# Editing a minibinder against YceD

The target was the large ribosomal RNA subunit accumulation protein YceD from a Gammaproteobacteria bacterium.

Target sequence: MIVFCPSDCARANRKWQRSLSMPTFPRLYEAVGKVNEAVCVQIEFSLDENDRVRVFGQVATKAKLRCYACSLEKEVPFTVSLDVRLVRSEREAREIFGEFDAIVVSDDKITLQELIEDDVLMSIPSRVCDDQQACPRRHTDTEAIPPTTHRPFANIGRLMKASRS

Starting binder sequence: QSERERELRRARRFVNRLVRRFKKEGGNSRRIEFYLRQIRFYLRYYRDRFPDIFREERRRAYRRLLEAVRR

Structure prediction before any mutation:
């Protein structure tokens, strides 16, 4: 288990780069279909203008995803830009809300998984087929068609009625 | 403390961060399906391991995302 001391790393302007197996990140591994791919991590620690610990970098990997429109499974490469502040409490995270993305670290220790896994999970592509690939449902891509013709909340409204108190 | 409390805190942090990210993008209704899917991806780890966390945090995340939509 790889563990950082964020304050020491930031004071030293530590740069950290590794290629790790996907099972190192169990939440990611379950989400991306248990793909045997490397997770390439490149990050650096610093202090920002307000002496907060900043972690900046990139993570590159692949996800095995099923296209909802055509049912094909594809391995989709993606890169995640990471730019977070490490703070000591949820109160502090709330104080910087809107300006910065924050991770709460209560004892000045954070595992590699706690540091990067959530950002990767937030950025897993939902679109499996790119704009020019052979997806038979391409005309239903909402980027070029008015998405308001779909009512994205219609099913949620029914779920709310079904769970009526 | 307990494993369940740590996992609840971590799941809650993820939901908080995802909702903030959605608000930062302007709460665009065209993007909400993407965020709903990311919640489902993340909470898959919890479905069998902590089914009460799964159900509650999914409901809370959906509610908070819908409340954050701007028209």
């Amino acid at each position: 288990m790889i563990v950082f001391c964020p304050s020491d790393c930031a004071r030293a302007n530590r740069k950290w780069q590794r290629s790790l197996s996907m099972p190192t990140f169990p939440r990611l591994y379950e989400a991306v279909g248990k793909v045997n791919e490397a997770v390439c991590v490149q990050i650096e620690f610093s202090l920002d203008e307000n002496d907060r610990v900043r972690v900046f970098g990139q993570v590159a990997t692949k996800a095995k995803l099923r296209c909802y429109a055509c049912s094909l499974e594809k391995e989709v490469p993606f890169t995640v830009s990471l730019d977070v502040r490490l703070v000591r409490s949820e109160r502090e995270a709330r104080e910087i809300f809107g300006e910065f993305d924050a991770i709460v670290v209560s004892d000045d220790k954070i595992t590699l998984q706690e540091l990067i896994e959530d950002d990767v999970l937030m950025s897993i592509p939902s679109r499996v087929c790119d704009d020019q690939q052979a997806c038979p449902r391409r005309h239903t891509d909402t980027e070029a068609i008015p998405p308001t013709t779909h009512r994205p909340f219609a099913n949620i409204g029914r779920l709310m009625k079904a769970s009526r108190s | 403390q307990s494993e369940r409390e740590r996992e609840l805190r971590r799941a809650r942090r993820f939901v908080n961060r995802l909702v903030r990210r959605f608000k930062k993008e302007g709460g665009n209704s065209r993007r909400i399906e993407f965020y709903l899917r990311q919640i489902r991806f993340y909470l898959r780890y919890y479905r069998d391991r902590f089914p009460d966390i799964f159900r509650e945090e999914r409901r809370r995340a959906y509610r908070r995302l819908l409340e954050a939509v701007r028209r």

All structures and binding effects described here were computed rather than measured.

## R13N/R20L/E33D/Y45R

In the starting binder, R13 grazed target V104, R20 lay against target F97, Y45 rested on target R27, and E33 had no stable partner. With R13N/R20L/E33D/Y45R introduced, predicted affinity fell sharply, and the parent sequence was kept. N13 hydrogen-bonded to the backbone of target V104 and L20 met target F97, G98 and D101, but R45 placed a positive charge beside target R27. Repulsion plausibly contributed, although the four edits could not be separated.

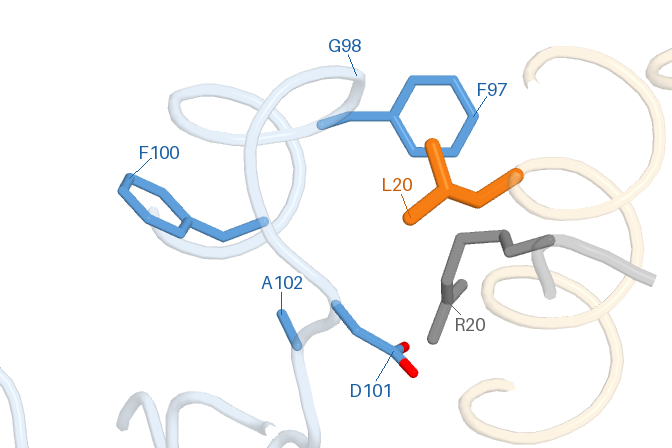
R20L near target F97, G98 and D101, with the old side chain gray, the new one orange and target residues blue. Throughout, dashed lines are the polar contacts of just the one model drawn; the text counts only contacts that most of the models share.

## L66Y

Binder L66, in helix 3, only brushed target I156 and M160. The design carrying L66Y outperformed the parent sequence in predicted binding and replaced it. Y66 made no lasting target contact, but the binder shifted, and its R9 gained a salt bridge to target E90 while its R21 lost those to target D101 and D119. The contacts did not clearly explain the gain.

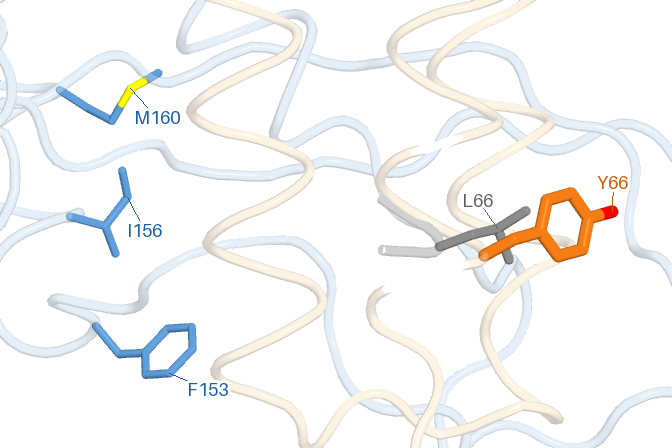
L66Y with target F153, I156 and M160.

## Y42V

Binder Y42, in helix 2, lay against target D118 and L121 and hydrogen-bonded to D118. The Y42V variant was predicted to lose much of its affinity and was set aside. V42 reached only target L121. Valine lacks both the length and the hydroxyl of tyrosine, which probably mattered in a pose where that hydroxyl had a partner.

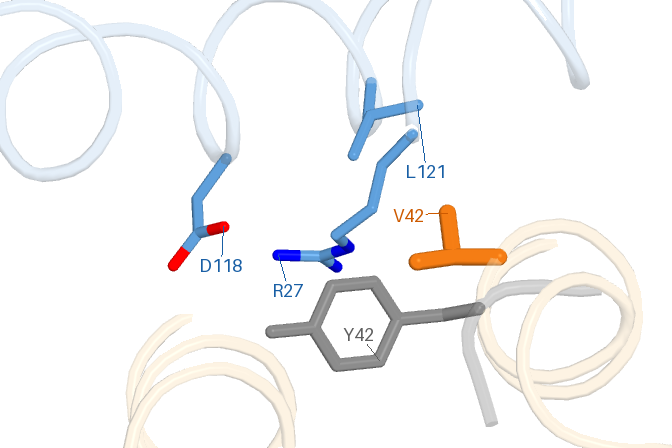
Y42V with target R27, D118 and L121.

## R13Q/L36F/Q38K/E57I

Binder R13 now formed salt bridges with target D101 and D119 and contacted A102 and I103. Binder Q38 skimmed target L121, M122 and I124, while binder L36 and E57 had no stable partners. As a result of R13Q/L36F/Q38K/E57I, predicted affinity was gained, and this design became the parent sequence. Q13 hydrogen-bonded to the target backbone at V104, and K38 at M122, each also leaning on that residue; F36 and I57 stayed off the interface. The backbone bonds may have anchored both helices, but no edit could be credited alone.

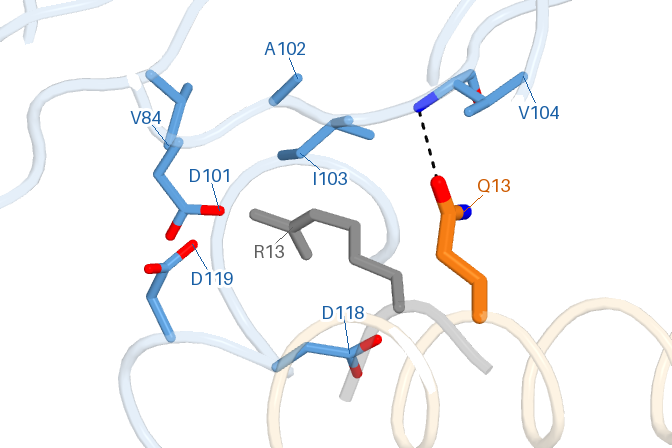
R13Q with target D101, A102, I103, V104 and D119.

## R20Q

Binder R20, in helix 1, paired with target E90 and lay against F97. With R20Q introduced, computed affinity held roughly steady, and the parent sequence was retained. Q20 kept the contact with target F97 without the salt bridge, suggesting that this charge pair added little.

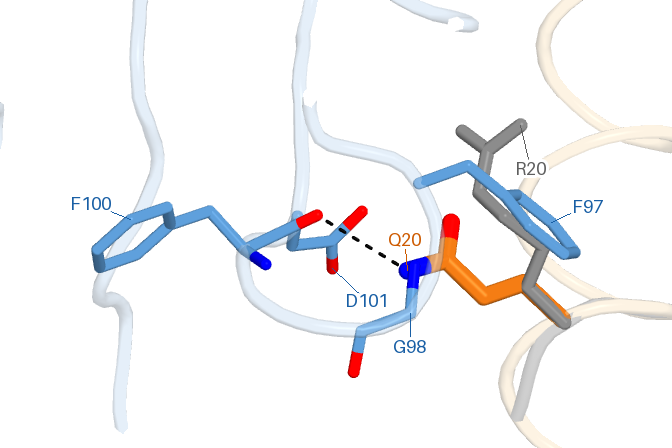
R20Q near target F97, G98 and D101, with the old binder superposed on the new pose.

## K24L

One turn further along, binder K24 also touched target F97. The design carrying K24L about matched the parent sequence in predicted binding and was not adopted. L24 settled against target G98 instead, apparently trading one peripheral contact for another.

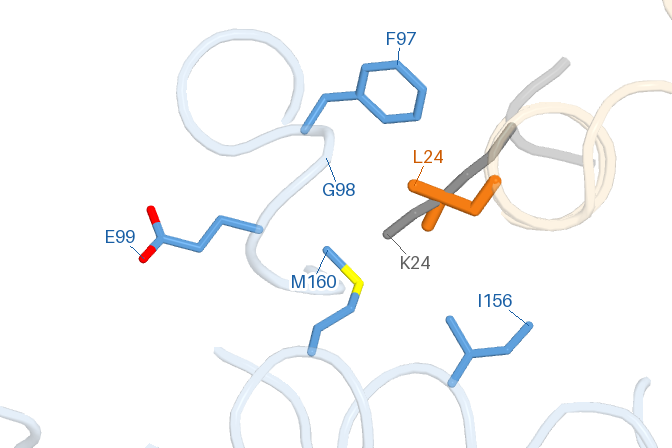
K24L with target F97, G98 and E99.

## R10Q/Q13L/L18E/R21K

In the binder, R10 formed salt bridges with target E117 and D118, Q13 bonded to target V104, and L18 and R21 flanked target M122, with R21 also pairing with target D101 and D119. The R10Q/Q13L/L18E/R21K variant was predicted to lose affinity heavily and was discarded. No reliable pose emerged, leaving its contacts unknown. Removing a positive charge and replacing a leucine with a carboxylate probably suited this acidic, partly nonpolar surface poorly.

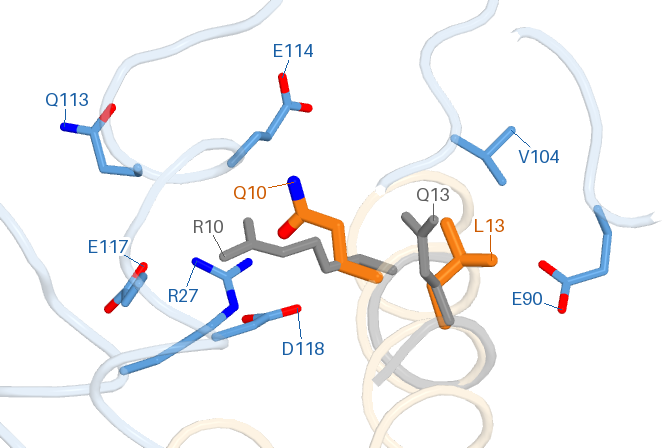
R10Q and Q13L near target V104, E117 and D118, with the variant placed on the earlier design's pose.

## N16S/R20Y/R21K/F41Y

Binder N16 and R20 both engaged target E90, binder R21 bridged target D101 and D119, and binder F41 sat on target A31, L65 and I124. As a result of N16S/R20Y/R21K/F41Y, predicted affinity was neither appreciably gained nor lost, and the parent sequence stood. S16 only grazed target F97, Y20 covered target F97, G98 and D101, and Y41 retained target A31 and I124. K21 preserved both salt bridges, suggesting that lysine could supply the charge there.

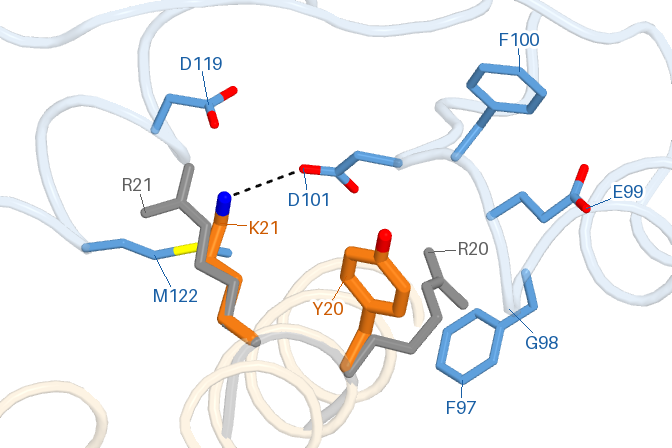
R20Y and R21K near target F97, D101, D119 and M122, with the old binder superposed on the new pose.

## R20V

This edit again replaced binder R20, the partner of target E90 and F97. With R20V introduced, modelled affinity stayed about level, and the edit was not carried forward. V20 still touched target F97, and binder K24 gained a hydrogen bond to that residue's backbone. A small nonpolar side chain seemed sufficient here.

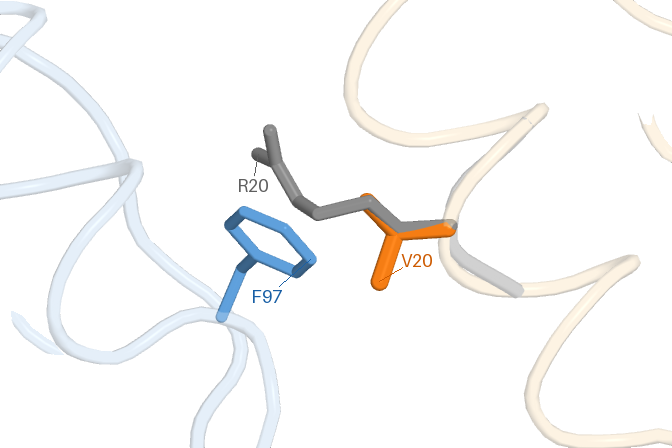
R20V beside target F97, with the old binder superposed on the new pose.

## F14R

Binder F14, midway along helix 1, pressed against target D118 and M122. The design carrying F14R fell far short of the parent sequence in predicted binding and was dropped. It could not be placed on the target with confidence. Despite the nearby acids, this position appeared to need nonpolar packing that a flexible, charged arginine could not provide.

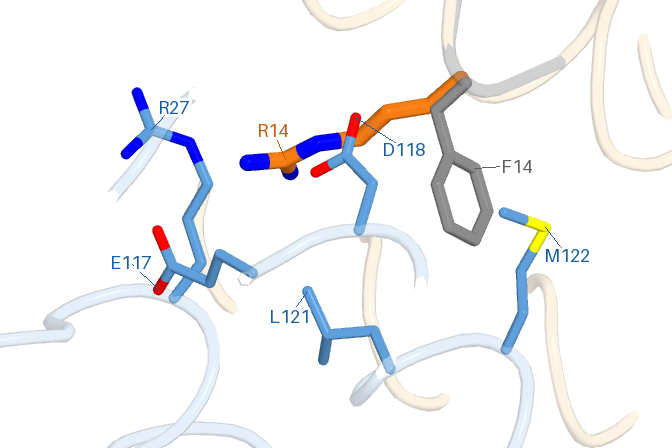
F14R near target D118, L121 and M122, with the variant placed on the earlier design's pose.

## R17Q/R21L

Binder R17 and R21 each formed salt bridges with target D101 and D119 and lay against M122. The R17Q/R21L variant was predicted to suffer a large loss of affinity and was not kept. Q17 retained only target M122, which L21 scarcely reached. Leaving the two target aspartates without these countercharges was the likely cause.

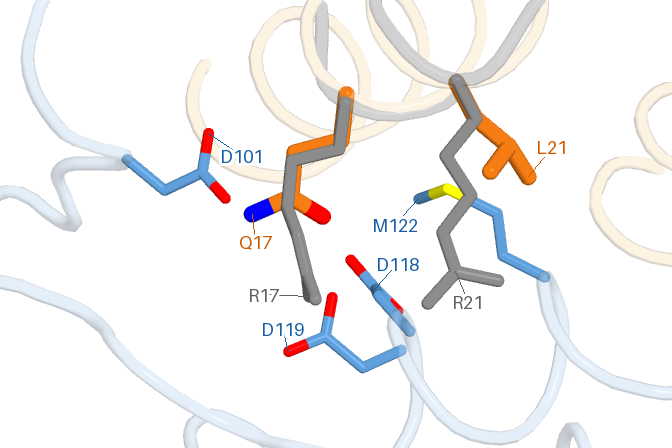
R17Q and R21L near target D101, D119 and M122, with the old binder superposed on the new pose.

## K24F/F41M

Binder K24 touched target F97, and binder F41 occupied the nonpolar patch of target A31, L65 and I124. K24F/F41M resulted in little change in expected affinity, so the parent sequence remained. F24 stayed on target F97, and M41 on target A31 and I124. The patch seemed to accept a flexible hydrophobic side chain in place of a ring.

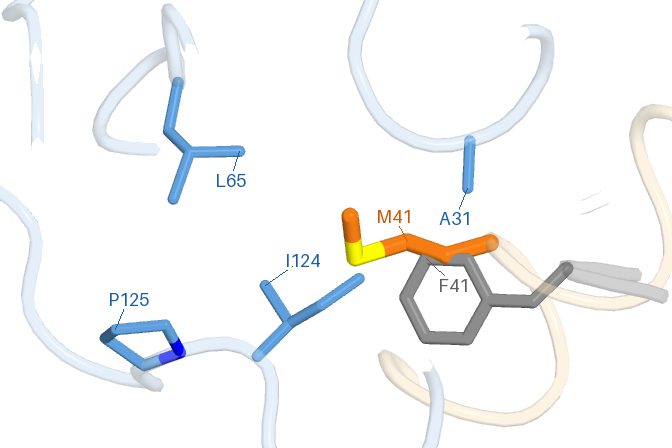
F41M with target A31, L65 and I124.

## E7K/R17K/Y45H/R49N

Salt bridges joined binder E7 to target R27, binder R17 to target D101 and D119, and binder R49 to target E30, while binder Y45 covered target P26, R27 and E30. With E7K/R17K/Y45H/R49N introduced, predicted affinity dropped steeply, and the design was rejected. K7, H45 and N49 made no persistent contacts, and K17 kept a salt bridge only to target D119. Either disengagement around target R27 and E30 or weaker pairing with the aspartates could have contributed.

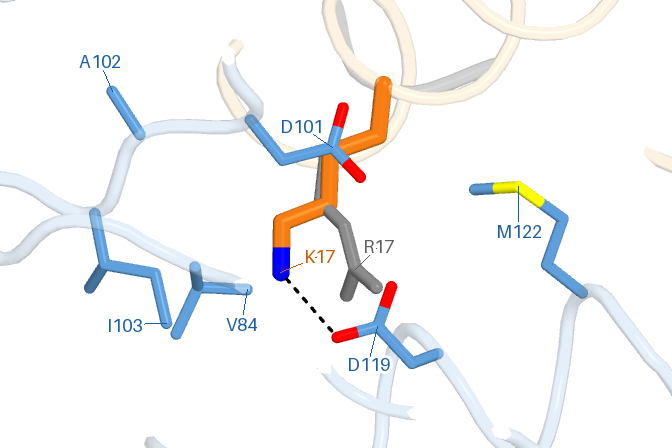
R17K near target D101, D119 and M122, with the old binder superposed on the new pose.

## E7L/R20N/R37L/Y45I

Binder E7 and Y45 both engaged target R27, binder R20 met target E90 and F97, and binder R37 hydrogen-bonded to the backbone of target S126. The design carrying E7L/R20N/R37L/Y45I greatly underperformed the parent sequence in computed binding and was set aside. N20 kept target F97 and L37 found target F153, I156 and L159, but L7 left target R27 and I45 hardly reached it. The new hydrophobic contacts apparently did not offset the losses, which included the salt bridge from binder R10 to target E117.

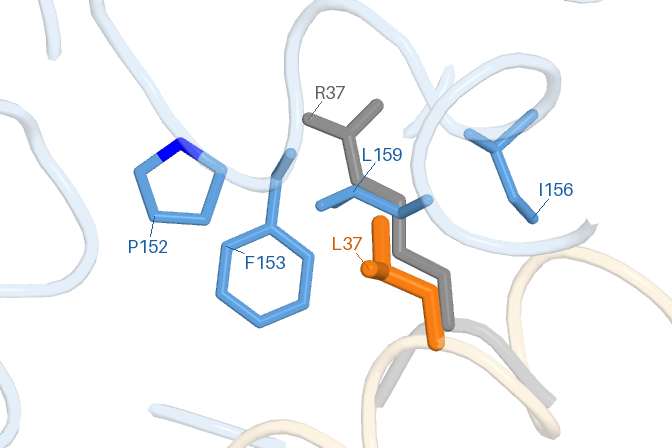
R37L near target F153, I156 and L159, with the old binder superposed on the new pose.

## N28K/Y42V

Binder N28, in a loop, had no stable partner, and binder Y42 now touched only target L121. The N28K/Y42V variant was predicted to gain affinity and became the parent sequence. K28 remained off the interface, while V42 met target R27 and L121. In the shifted pose, binder F14 reached target L121 and binder Y46 reached target R27.

Y42V alone had been strongly disfavored earlier, when the tyrosine hydrogen-bonded to target D118. With that bond already absent, a smaller residue may have let its neighbors fit more closely. K28 might also have helped by adding positive charge toward an acidic target.

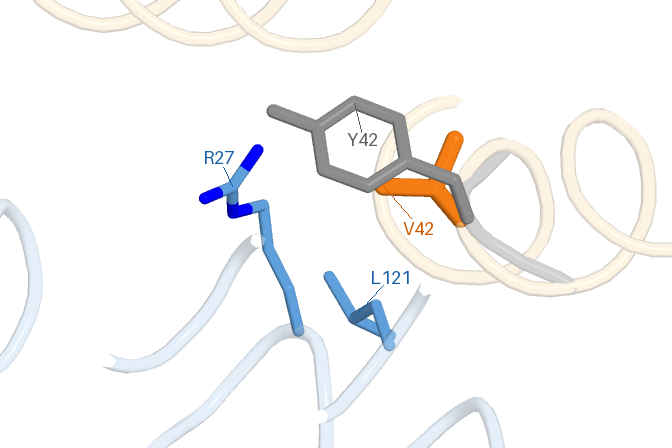
Y42V beside target R27 and L121, with the old binder superposed on the new pose.

## N16E/R17S

Binder N16 hydrogen-bonded to target E90, and binder R17 bridged target D101 and D119 while touching I103 and M122. As a result of N16E/R17S, much predicted affinity was lost, and the parent sequence was kept. E16 had no stable partner, S17 retained only target M122, and binder Q13 lost its hold on target I103 and V104. The missing salt bridges probably mattered, perhaps compounded by repulsion between E16 and target E90.

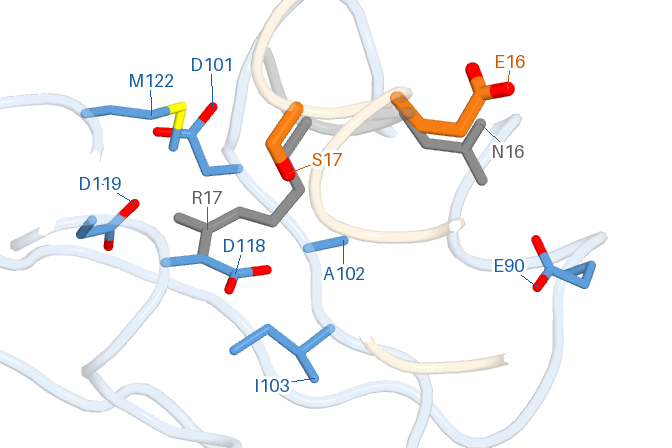
N16E and R17S with target E90, D101, D119 and M122.

## The final design and what the predictions favored

The best design carried R13Q/N28K/L36F/Q38K/Y42V/E57I/L66Y. It was predicted to bind far better than the starting binder, with a confidently modelled interface.

Final binder sequence: QSERERELRRARQFVNRLVRRFKKEGGKSRRIEFYFRKIRFVLRYYRDRFPDIFREIRRRAYRRLYEAVRR

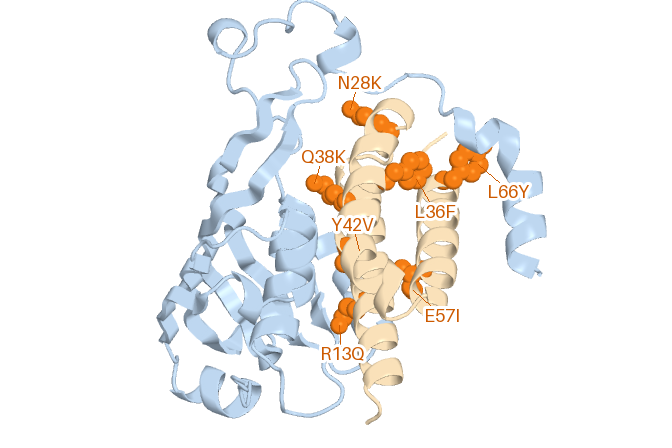
The whole final complex, with the target pale blue, the binder pale orange and side chains that differ from the start as orange spheres.

On binder helix 1, the predictions favored nonpolar packing bordered by positive charge: F14 against target L121 and M122, L18 beside it, and R17 and R21 paired with target D101 and D119. Binder R10 and Q13 extended this face to target E117 and the V104 backbone. Lysine was tolerated at binder position 21, whereas every design replacing R17 fared much worse, although each also carried other edits. Binder positions 20 and 24 accepted varied side chains.

On binder helix 2, the favored design placed K38 at the backbone of target M122, a large, mostly nonpolar residue at 41 against target A31 and I124, and Y45 and R49 by target R27 and E30. The preferred size at binder position 42 depended on the surrounding sequence and pose. The predictions argued against arginine at binder position 14, against removing positive charge or adding acids opposite the target's acidic surface, and, on the evidence of combined edits only, against giving up the binder's tyrosine at 45.